# Editing a minibinder against lupin pathogenesis-related protein 2B

The target is class 10 pathogenesis-related protein 2B from Lupinus luteus.

Target sequence: MGVFTFQDEYTSTIAPAKLYKALVTDADIIIPKAVETIQSVEIVEGNGGPGTIKKLTFIEGGESKYVLHKIEAIDEANLGYNYSIVGGVGLPDTIEKISFETKLVEGANGGSIGKVTIKIETKGDAQPNEEEGKAAKARGDAFFKAIESYLSAHPDYN

Starting binder sequence: LFLGGFYFYQMALYFRSNPRFRAIVRRLSNGEEDDADGKRALEDLARRMLGAESVKVELEDEEDDGRRRRSYRFRLKFPPRN

Modelled complex:
Amino acid sequence: MGVFTFQDEYTSTIAPAKLYKALVTDADIIIPKAVETIQSVEIVEGNGGPGTIKKLTFIEGGESKYVLHKIEAIDEANLGYNYSIVGGVGLPDTIEKISFETKLVEGANGGSIGKVTIKIETKGDAQPNEEEGKAAKARGDAFFKAIESYLSAHPDYN
Amino acid sequence: LFLGGFYFYQMALYFRSNPRFRAIVRRLSNGEEDDADGKRALEDLARRMLGAESVKVELEDEEDDGRRRRSYRFRLKFPPRN
Repeated sequence: MGVFTFQDEYTSTIAPAKLYKALVTDADIIIPKAVETIQSVEIVEGNGGPGTIKKLTFIEGGESKYVLHKIEAIDEANLGYNYSIVGGVGLPDTIEKISFETKLVEGANGGSIGKVTIKIETKGDAQPNEEEGKAAKARGDAFFKAIESYLSAHPDYN
Repeated sequence: LFLGGFYFYQMALYFRSNPRFRAIVRRLSNGEEDDADGKRALEDLARRMLGAESVKVELEDEEDDGRRRRSYRFRLKFPPRN
């Protein structure tokens, strides 16, 4: 059919450099501490640069599940971080690519604006699942909220 | 960002399978619909299907490995959540 590109933005009261450090630089440490449902963030291939595959393990419905993220690019100077989903729960065999391009910029009152571009290449005859989509959106919203709450409660983290 | 990306995959499947979406895109591709009217129709459809506060749509022709592909770019805004 074609390539679908979605662009979304979010705002945060957390300063861009602090938010980037937590989500990218210190992700393996901060994310499991901040997000109750995430058990671990582990490097399973690579050394942390482009080409690295990270495994994020989380609890959903009382079960342990995971997703694999491949780091595509890191641009620390511009607070940029690009990755793709290459495996894990909910990823059908027919999906070809889900990739993310993210960038943090300054927002109002010392906070941040996060800009996200999501590219989806679809193949095959997979049918949409509305319940899985809603669950995934809820997980993403909860993740962001938890990170913000954690960083607000730990002002000495810099 | 994390764990929420599968939502956009489901949205892409939802649009791809939608008869009204396909009809609008077909008319745009055939020159049977003005670009502005087609974009507005896609925006209205996507806003209703996703429950978004607003949607802006852009249509791009991209060259990838010497082949042209149609790309559908959706800029989304959802109601505030706390």

Every structure and every judgment of binding here comes from computation, not experiment.

## Mutant 1: phenylalanine 74 to valine

In the starting binder, our first parent, Phe74 lies on strand 2. Its backbone hydrogen-bonds with target Thr5 and Gln7, and its ring touches Phe4 and Phe6.

The mutant ranks lower. Valine keeps the backbone pairing but loses target Phe4, suggesting that side-chain reach matters too.

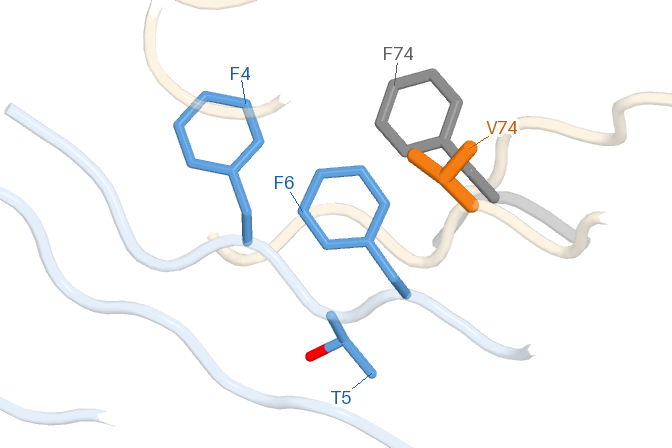
Phenylalanine 74 (gray) to valine (orange), with target Phe4, Thr5 and Phe6 in blue. In every panel, a dashed line is a polar contact in that particular model; the description keeps to bonds found in a majority of the models.

## Mutant 2: arginine 16 to aspartate

Binder Arg16, on helix 1, lies against target Phe4 and hydrogen-bonds to Thr122 and the backbone of Gly124 and Ala126.

With aspartate the design ranks far lower, and its placement is uncertain. A short, negative side chain probably cannot replace arginine's long reach and hydrogen-bond donors.

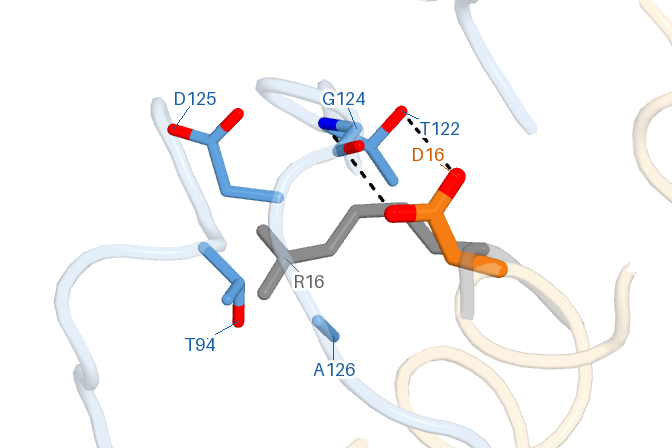
Arginine 16 to aspartate, old binder overlaid on the new pose, near target Thr122, Gly124 and Ala126.

## Mutant 3: phenylalanine 8 to tryptophan

Phe8, on binder helix 1, touches target Phe6 and Ile118.

This edit ranks lower. Tryptophan keeps target Ile118 but trades Phe6 for Asp8 and Lys137. The binder shifts, perhaps to accommodate the larger ring.

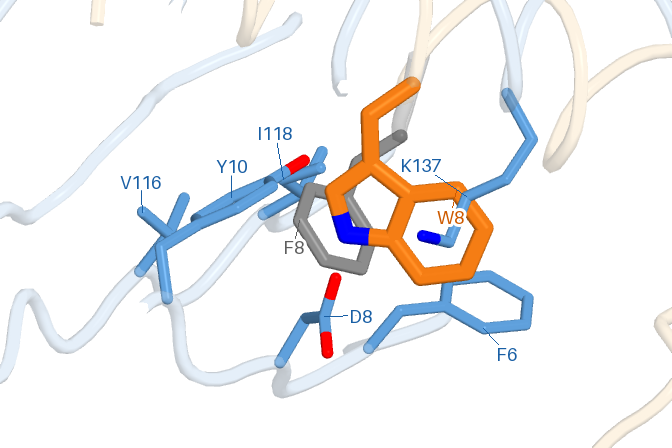
Phenylalanine 8 to tryptophan, old binder overlaid on the new pose, near target Phe6, Asp8, Ile118 and Lys137.

## Mutant 4: phenylalanine 2 to leucine, alanine 12 to leucine

In the binder's opening loop, Phe2 nestles among target Ile31, Leu56, His69, Tyr81, Tyr83 and Phe143. Ala12, on helix 1, meets target Phe4, Phe6 and Ile120.

The pair ranks higher and becomes the parent. Leu2 retains only target Leu56, while Leu12 touches target Phe6 and Ile118. The binder moves, bringing its Phe6 against target Val67 and Ile85. That repositioning may help, but neither edit can be credited alone.

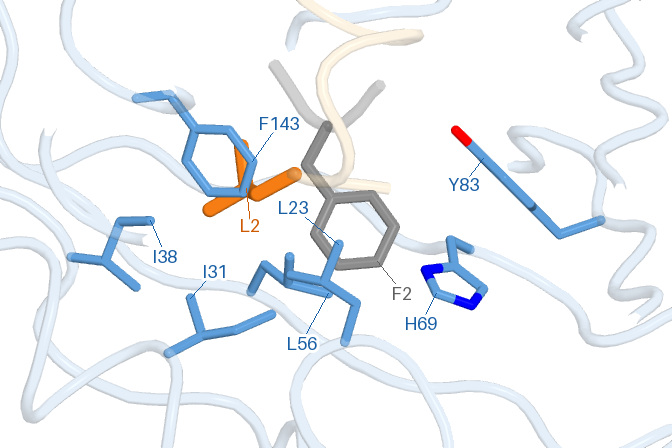
Phenylalanine 2 to leucine, among target Ile31, Leu56, His69, Tyr83 and Phe143.

## Mutant 5: glycine 5 to isoleucine

Binder Gly5, on helix 1, only grazes target Tyr83, Phe100 and Ile118.

Isoleucine ranks lower, despite contacting target Phe100, Val116 and Ile118. Binder Phe6, Tyr7 and Tyr9 each lose a contact, so the added bulk may disturb the helix's fit.

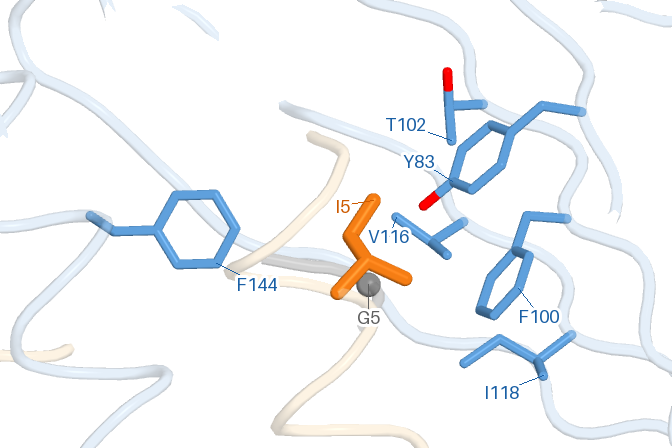
Glycine 5 to isoleucine, beside target Tyr83, Phe100, Val116 and Ile118.

## Mutant 6: leucine 3 to proline

Leu3, in the binder's opening loop, makes only glancing contact with target Phe143.

The ranking is essentially unchanged, and the parent stays. Proline reaches target Ile31, Ile38, Leu56 and Phe143, but binder Leu2 and Tyr7 lose their respective contacts with the last two. Gains and losses may cancel.

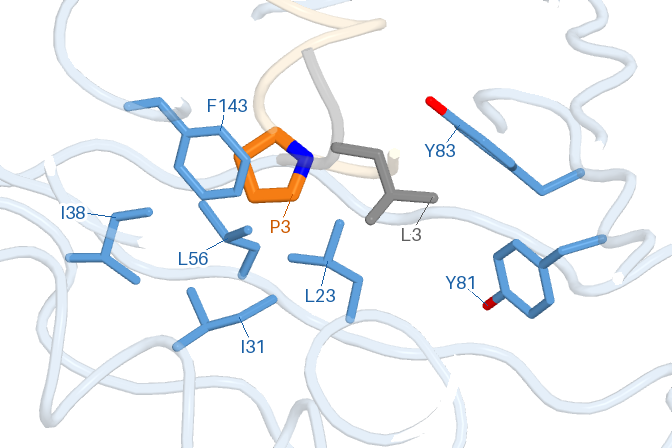
Leucine 3 to proline, with target Ile31, Ile38, Leu56 and Phe143.

## Mutant 7: leucine 2 to alanine, tyrosine 14 to leucine

Binder Leu2 touches target Leu56, and Tyr14, on helix 1, rests against target Asn129, Glu130 and Gly133.

Together these edits rank lower. Ala2 makes a backbone hydrogen bond to target Tyr83, and Leu14 meets target Glu132 and Gly133. Both side chains shrink, so either could bury less surface.

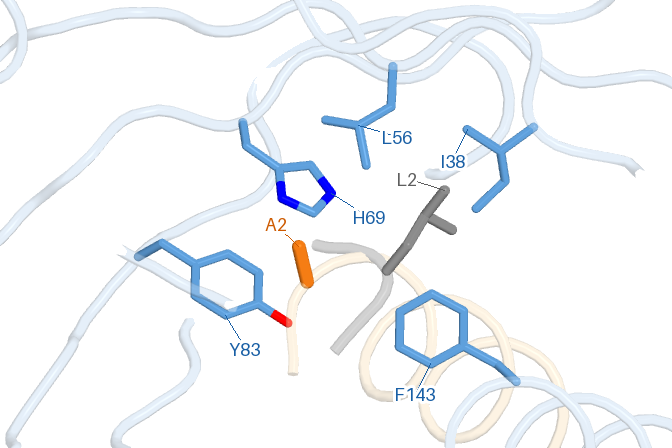
Leucine 2 to alanine, near target Leu56, His69 and Tyr83.

## Mutant 8: tyrosine 7 to phenylalanine, arginine 75 to asparagine

Tyr7, on binder helix 1, lies along target Arg139, Gly140 and Phe143. Arg75, on strand 2, hydrogen-bonds to target Gln7.

The result ranks lower than the parent. Phenylalanine keeps the same neighbors, whereas asparagine scarcely reaches target Gln7. The lost hydrogen bond is a plausible cause, though the edits are not separated.

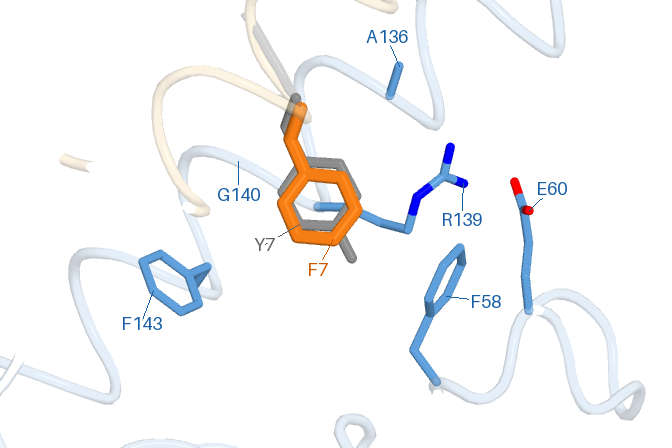
Tyrosine 7 to phenylalanine, beside target Arg139, Gly140 and Phe143.

## Mutant 9: leucine 12 to glutamine

Binder Leu12, on helix 1, contacts target Phe6 and Ile118.

Glutamine ranks far higher and is carried forward. It touches target Phe6 and Ile120, and the binder resettles: its Phe6, Tyr7 and Phe8 gain target Phe143, Phe144 and Tyr10, respectively. No hydrogen bond from glutamine to the target appears, so the benefit may lie in this new aromatic packing.

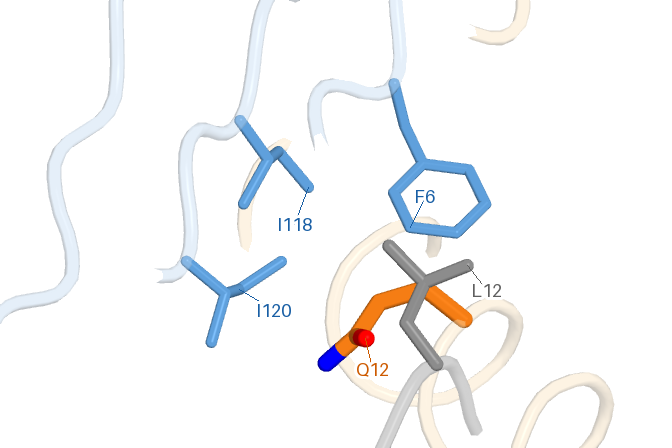
Leucine 12 to glutamine, with target Phe6, Ile118 and Ile120.

## Mutant 10: leucine 1 to methionine, leucine 2 to phenylalanine, leucine 3 to proline, methionine 11 to leucine

In the parent's opening loop, Leu1 touches target Ile31, Leu3 touches target Leu23, and Leu2 touches both. Met11, on helix 1, meets target Lys137.

This combination ranks far lower. It has no reliably predicted placement, so contacts cannot tell us which edit is responsible.

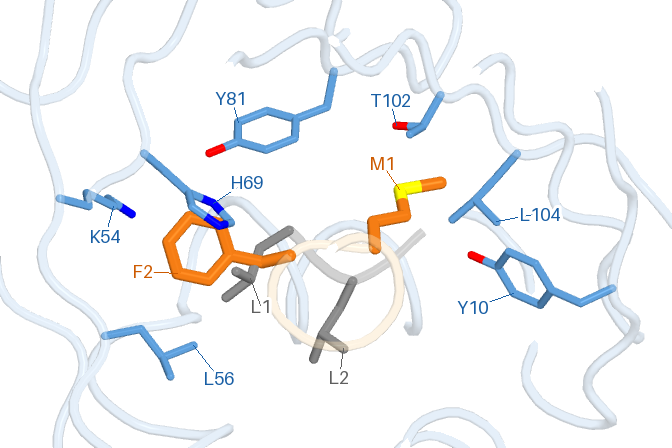
Leucine 1 to methionine and leucine 2 to phenylalanine, near target Tyr10, Leu56, His69 and Tyr81.

## Mutant 11: leucine 1 to methionine, leucine 2 to phenylalanine, leucine 3 to proline, glycine 5 to aspartate

The same binder leucines cover target Leu23 and Ile31, while Gly5 skims target Tyr83, Phe100, Val116 and Ile118.

The mutant ranks lower. In a shifted pose the loop makes broad hydrophobic contact, and Asp5 hydrogen-bonds to target Tyr83 beside Phe100 and Val116. Burying a charge there may cost more than the bond repays, although the loop edits could also contribute.

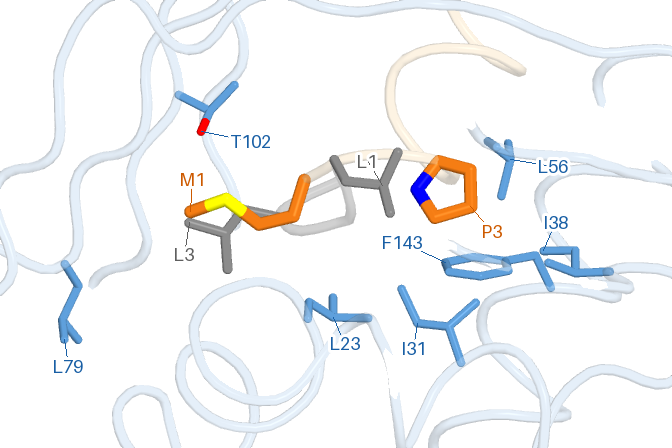
Leucine 1 to methionine and leucine 3 to proline, among target Leu23, Ile31, Ile38, Leu56 and Phe143.

## Mutant 12: glycine 5 to tyrosine, phenylalanine 21 to asparagine, phenylalanine 78 to asparagine, proline 80 to threonine

Binder Gly5 lies near target Phe100, and Phe21, on helix 2, touches target Phe4 and Gln127. Phe78, on strand 2, contacts target Asp8 and pairs with Glu9's backbone. Pro80, in the binder's tail, brushes target Thr11.

The design ranks far lower, with no dependable pose. Crowding at position 5 and the loss of two aromatic rings are possible causes.

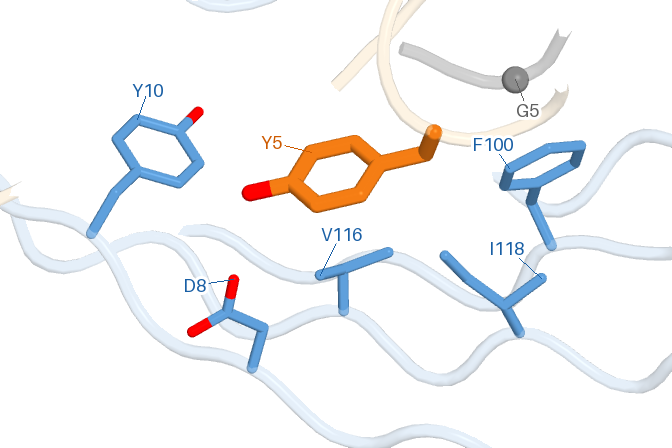
Glycine 5 to tyrosine, old binder overlaid on the new pose, near target Tyr10, Phe100 and Val116.

## Mutant 13: phenylalanine 21 to tryptophan

Here binder Phe21, the helix 2 neighbor of target Phe4 and Gln127, changes alone.

Tryptophan ranks far lower and leaves the binder's position uncertain. The site may be too tight for the larger ring.

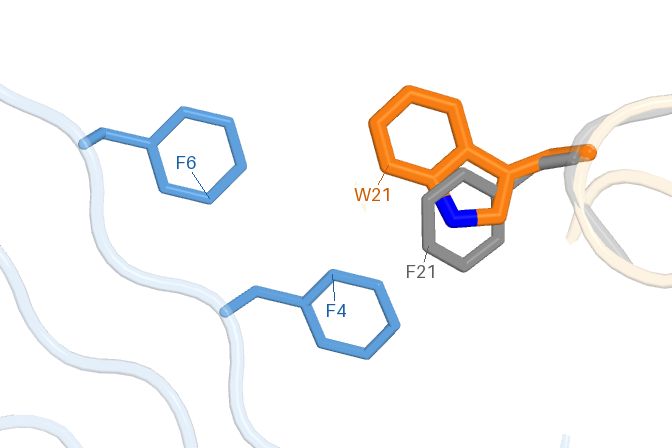
Phenylalanine 21 to tryptophan, old binder overlaid on the new pose, beside target Phe4 and Phe6.

## Mutant 14: leucine 1 to methionine, leucine 2 to phenylalanine, methionine 11 to leucine, arginine 73 to threonine

Binder Leu1 and Leu2 share target Ile31, Leu2 also meets target Leu23, and Met11 touches target Lys137. Arg73, on strand 2, lies over target Thr5 and hydrogen-bonds to Gln7.

This mutant ranks slightly higher and becomes the parent. Met1 reaches target Ile31, Ile38, Leu56 and Phe143, while Phe2 meets target Ala27, Ile31, His69, Tyr81 and Tyr83. Both backbones hydrogen-bond to Tyr83. Leu11 and Thr73 keep the old neighbors, and the bond to target Gln7 passes to binder Arg75.

Fuller loop packing may explain the small gain. Mutant 10 shares three of these edits, so keeping Leu3, adding Thr73, or both makes the difference between them.

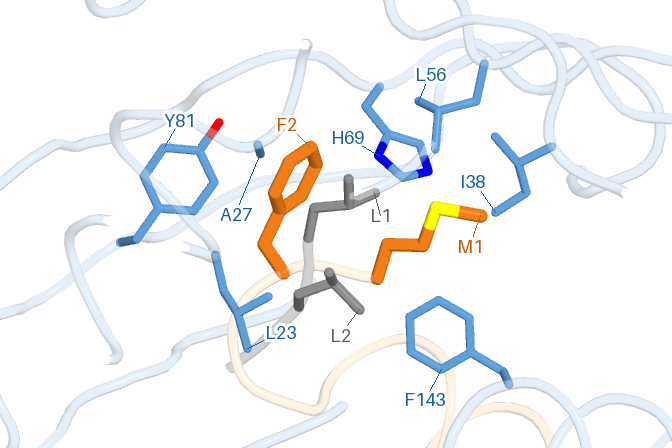
Leucine 1 to methionine and leucine 2 to phenylalanine, among target Ala27, Ile38, Leu56, His69 and Tyr81.

## Mutant 15: glycine 5 to aspartate, glutamine 12 to alanine

On binder helix 1, Gly5 sits loosely by target Tyr83, Phe100, Val116 and Ile118, and Gln12 touches target Phe6 and Ile120.

The pair ranks far lower. The pose changes, Asp5 again bonds to target Tyr83, and Ala12 keeps only target Phe6. A buried charge and the loss of glutamine may both hurt.

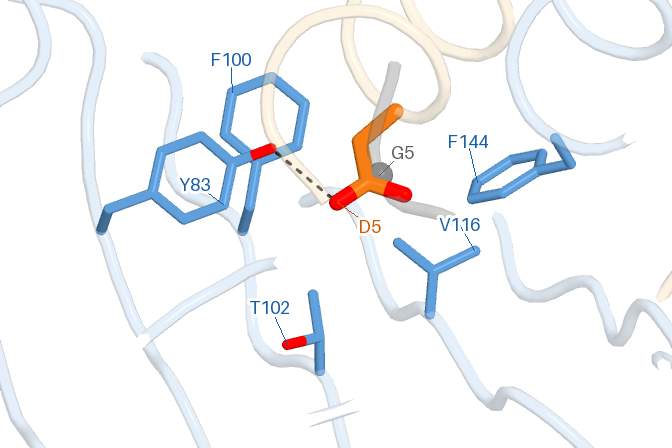
Glycine 5 to aspartate, with target Tyr83, Phe100 and Val116.

## Mutant 16: phenylalanine 2 to tyrosine, phenylalanine 21 to leucine

Binder Phe2 sits among target Ala27, Ile31, His69, Tyr81 and Tyr83, while Phe21 meets target Phe4 and Gln127.

These edits rank far lower. The binder shifts, Tyr2 relocates to target Tyr10, Val116 and Phe144, and Leu21 finds no consistent partner. The hydroxyl may suit the original pocket poorly, or leucine may be too short.

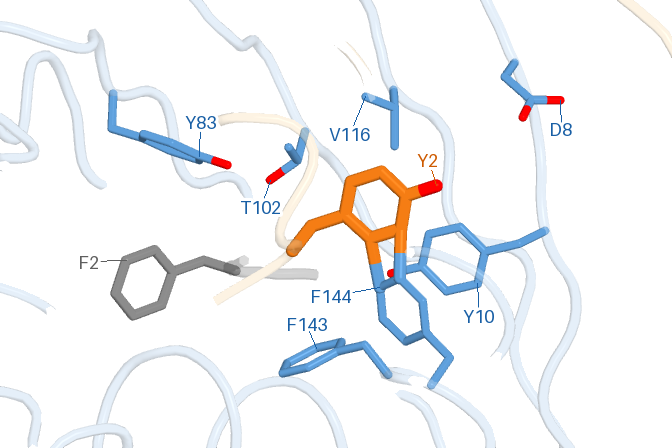
Phenylalanine 2 to tyrosine, near target Tyr10, Tyr83, Val116 and Phe144.

## Mutant 17: tyrosine 14 to asparagine, leucine 76 to tyrosine

Binder Tyr14, on helix 1, now touches target Lys137. Leu76, on strand 2, pairs its backbone with target Gln7 and Glu9.

The mutant ranks far lower and cannot be placed reliably. Lost helix packing or crowding beside the paired strands could be responsible.

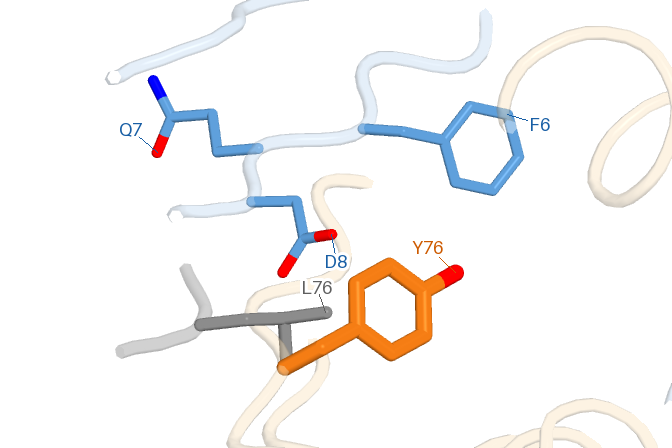
Leucine 76 to tyrosine, beside target Phe6, Gln7 and Asp8.

## The resulting design

Mutant 14 is the best overall, ranking far higher than the start with a confidently predicted interface. Its net edits are leucine 1 to methionine, methionine 11 to leucine, alanine 12 to glutamine and arginine 73 to threonine. Position 2 has returned to phenylalanine.

Final binder sequence: MFLGGFYFYQLQLYFRSNPRFRAIVRRLSNGEEDDADGKRALEDLARRMLGAESVKVELEDEEDDGRRRRSYTFRLKFPPRN

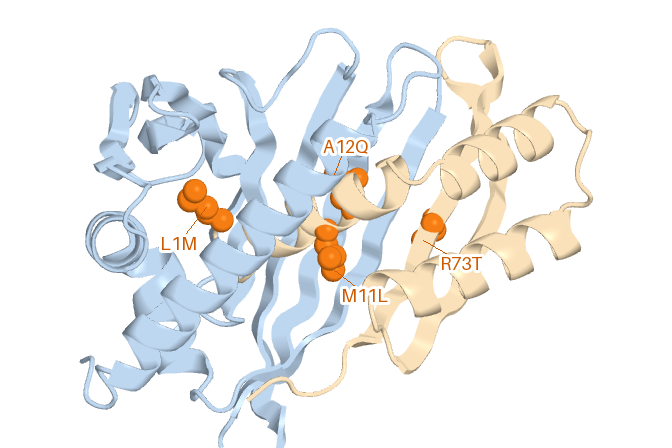
The final complex, target pale blue and binder pale orange, with side chains that differ from the start as orange spheres.

## What this target wants

The predictions favor a binder strand, positions 70 to 78, whose backbone pairs with target Val3 through Glu9, with binder Phe74 covering target Phe6. They also favor a hydrophobic opening loop, with Met1 and Phe2 around target Ile31 and Tyr83, and Leu3 near target Tyr20 and Val24.

On the binder's helices, the preferred pattern is aromatic residues at 6 to 9, glycine at 5, arginine at 16 and phenylalanine at 21. Glutamine in place of leucine at 12 gives the clearest predicted gain.

Single edits argue against added bulk at 5, tryptophan at 8 or 21, aspartate at 16 and valine at 74. Aspartate at 5, tyrosine at 2 or 76, and smaller residues at 14 or 21 are suspect, but appear only alongside other edits. Extra local contacts do not ensure better predicted binding, so judge each edit by how the whole binder settles.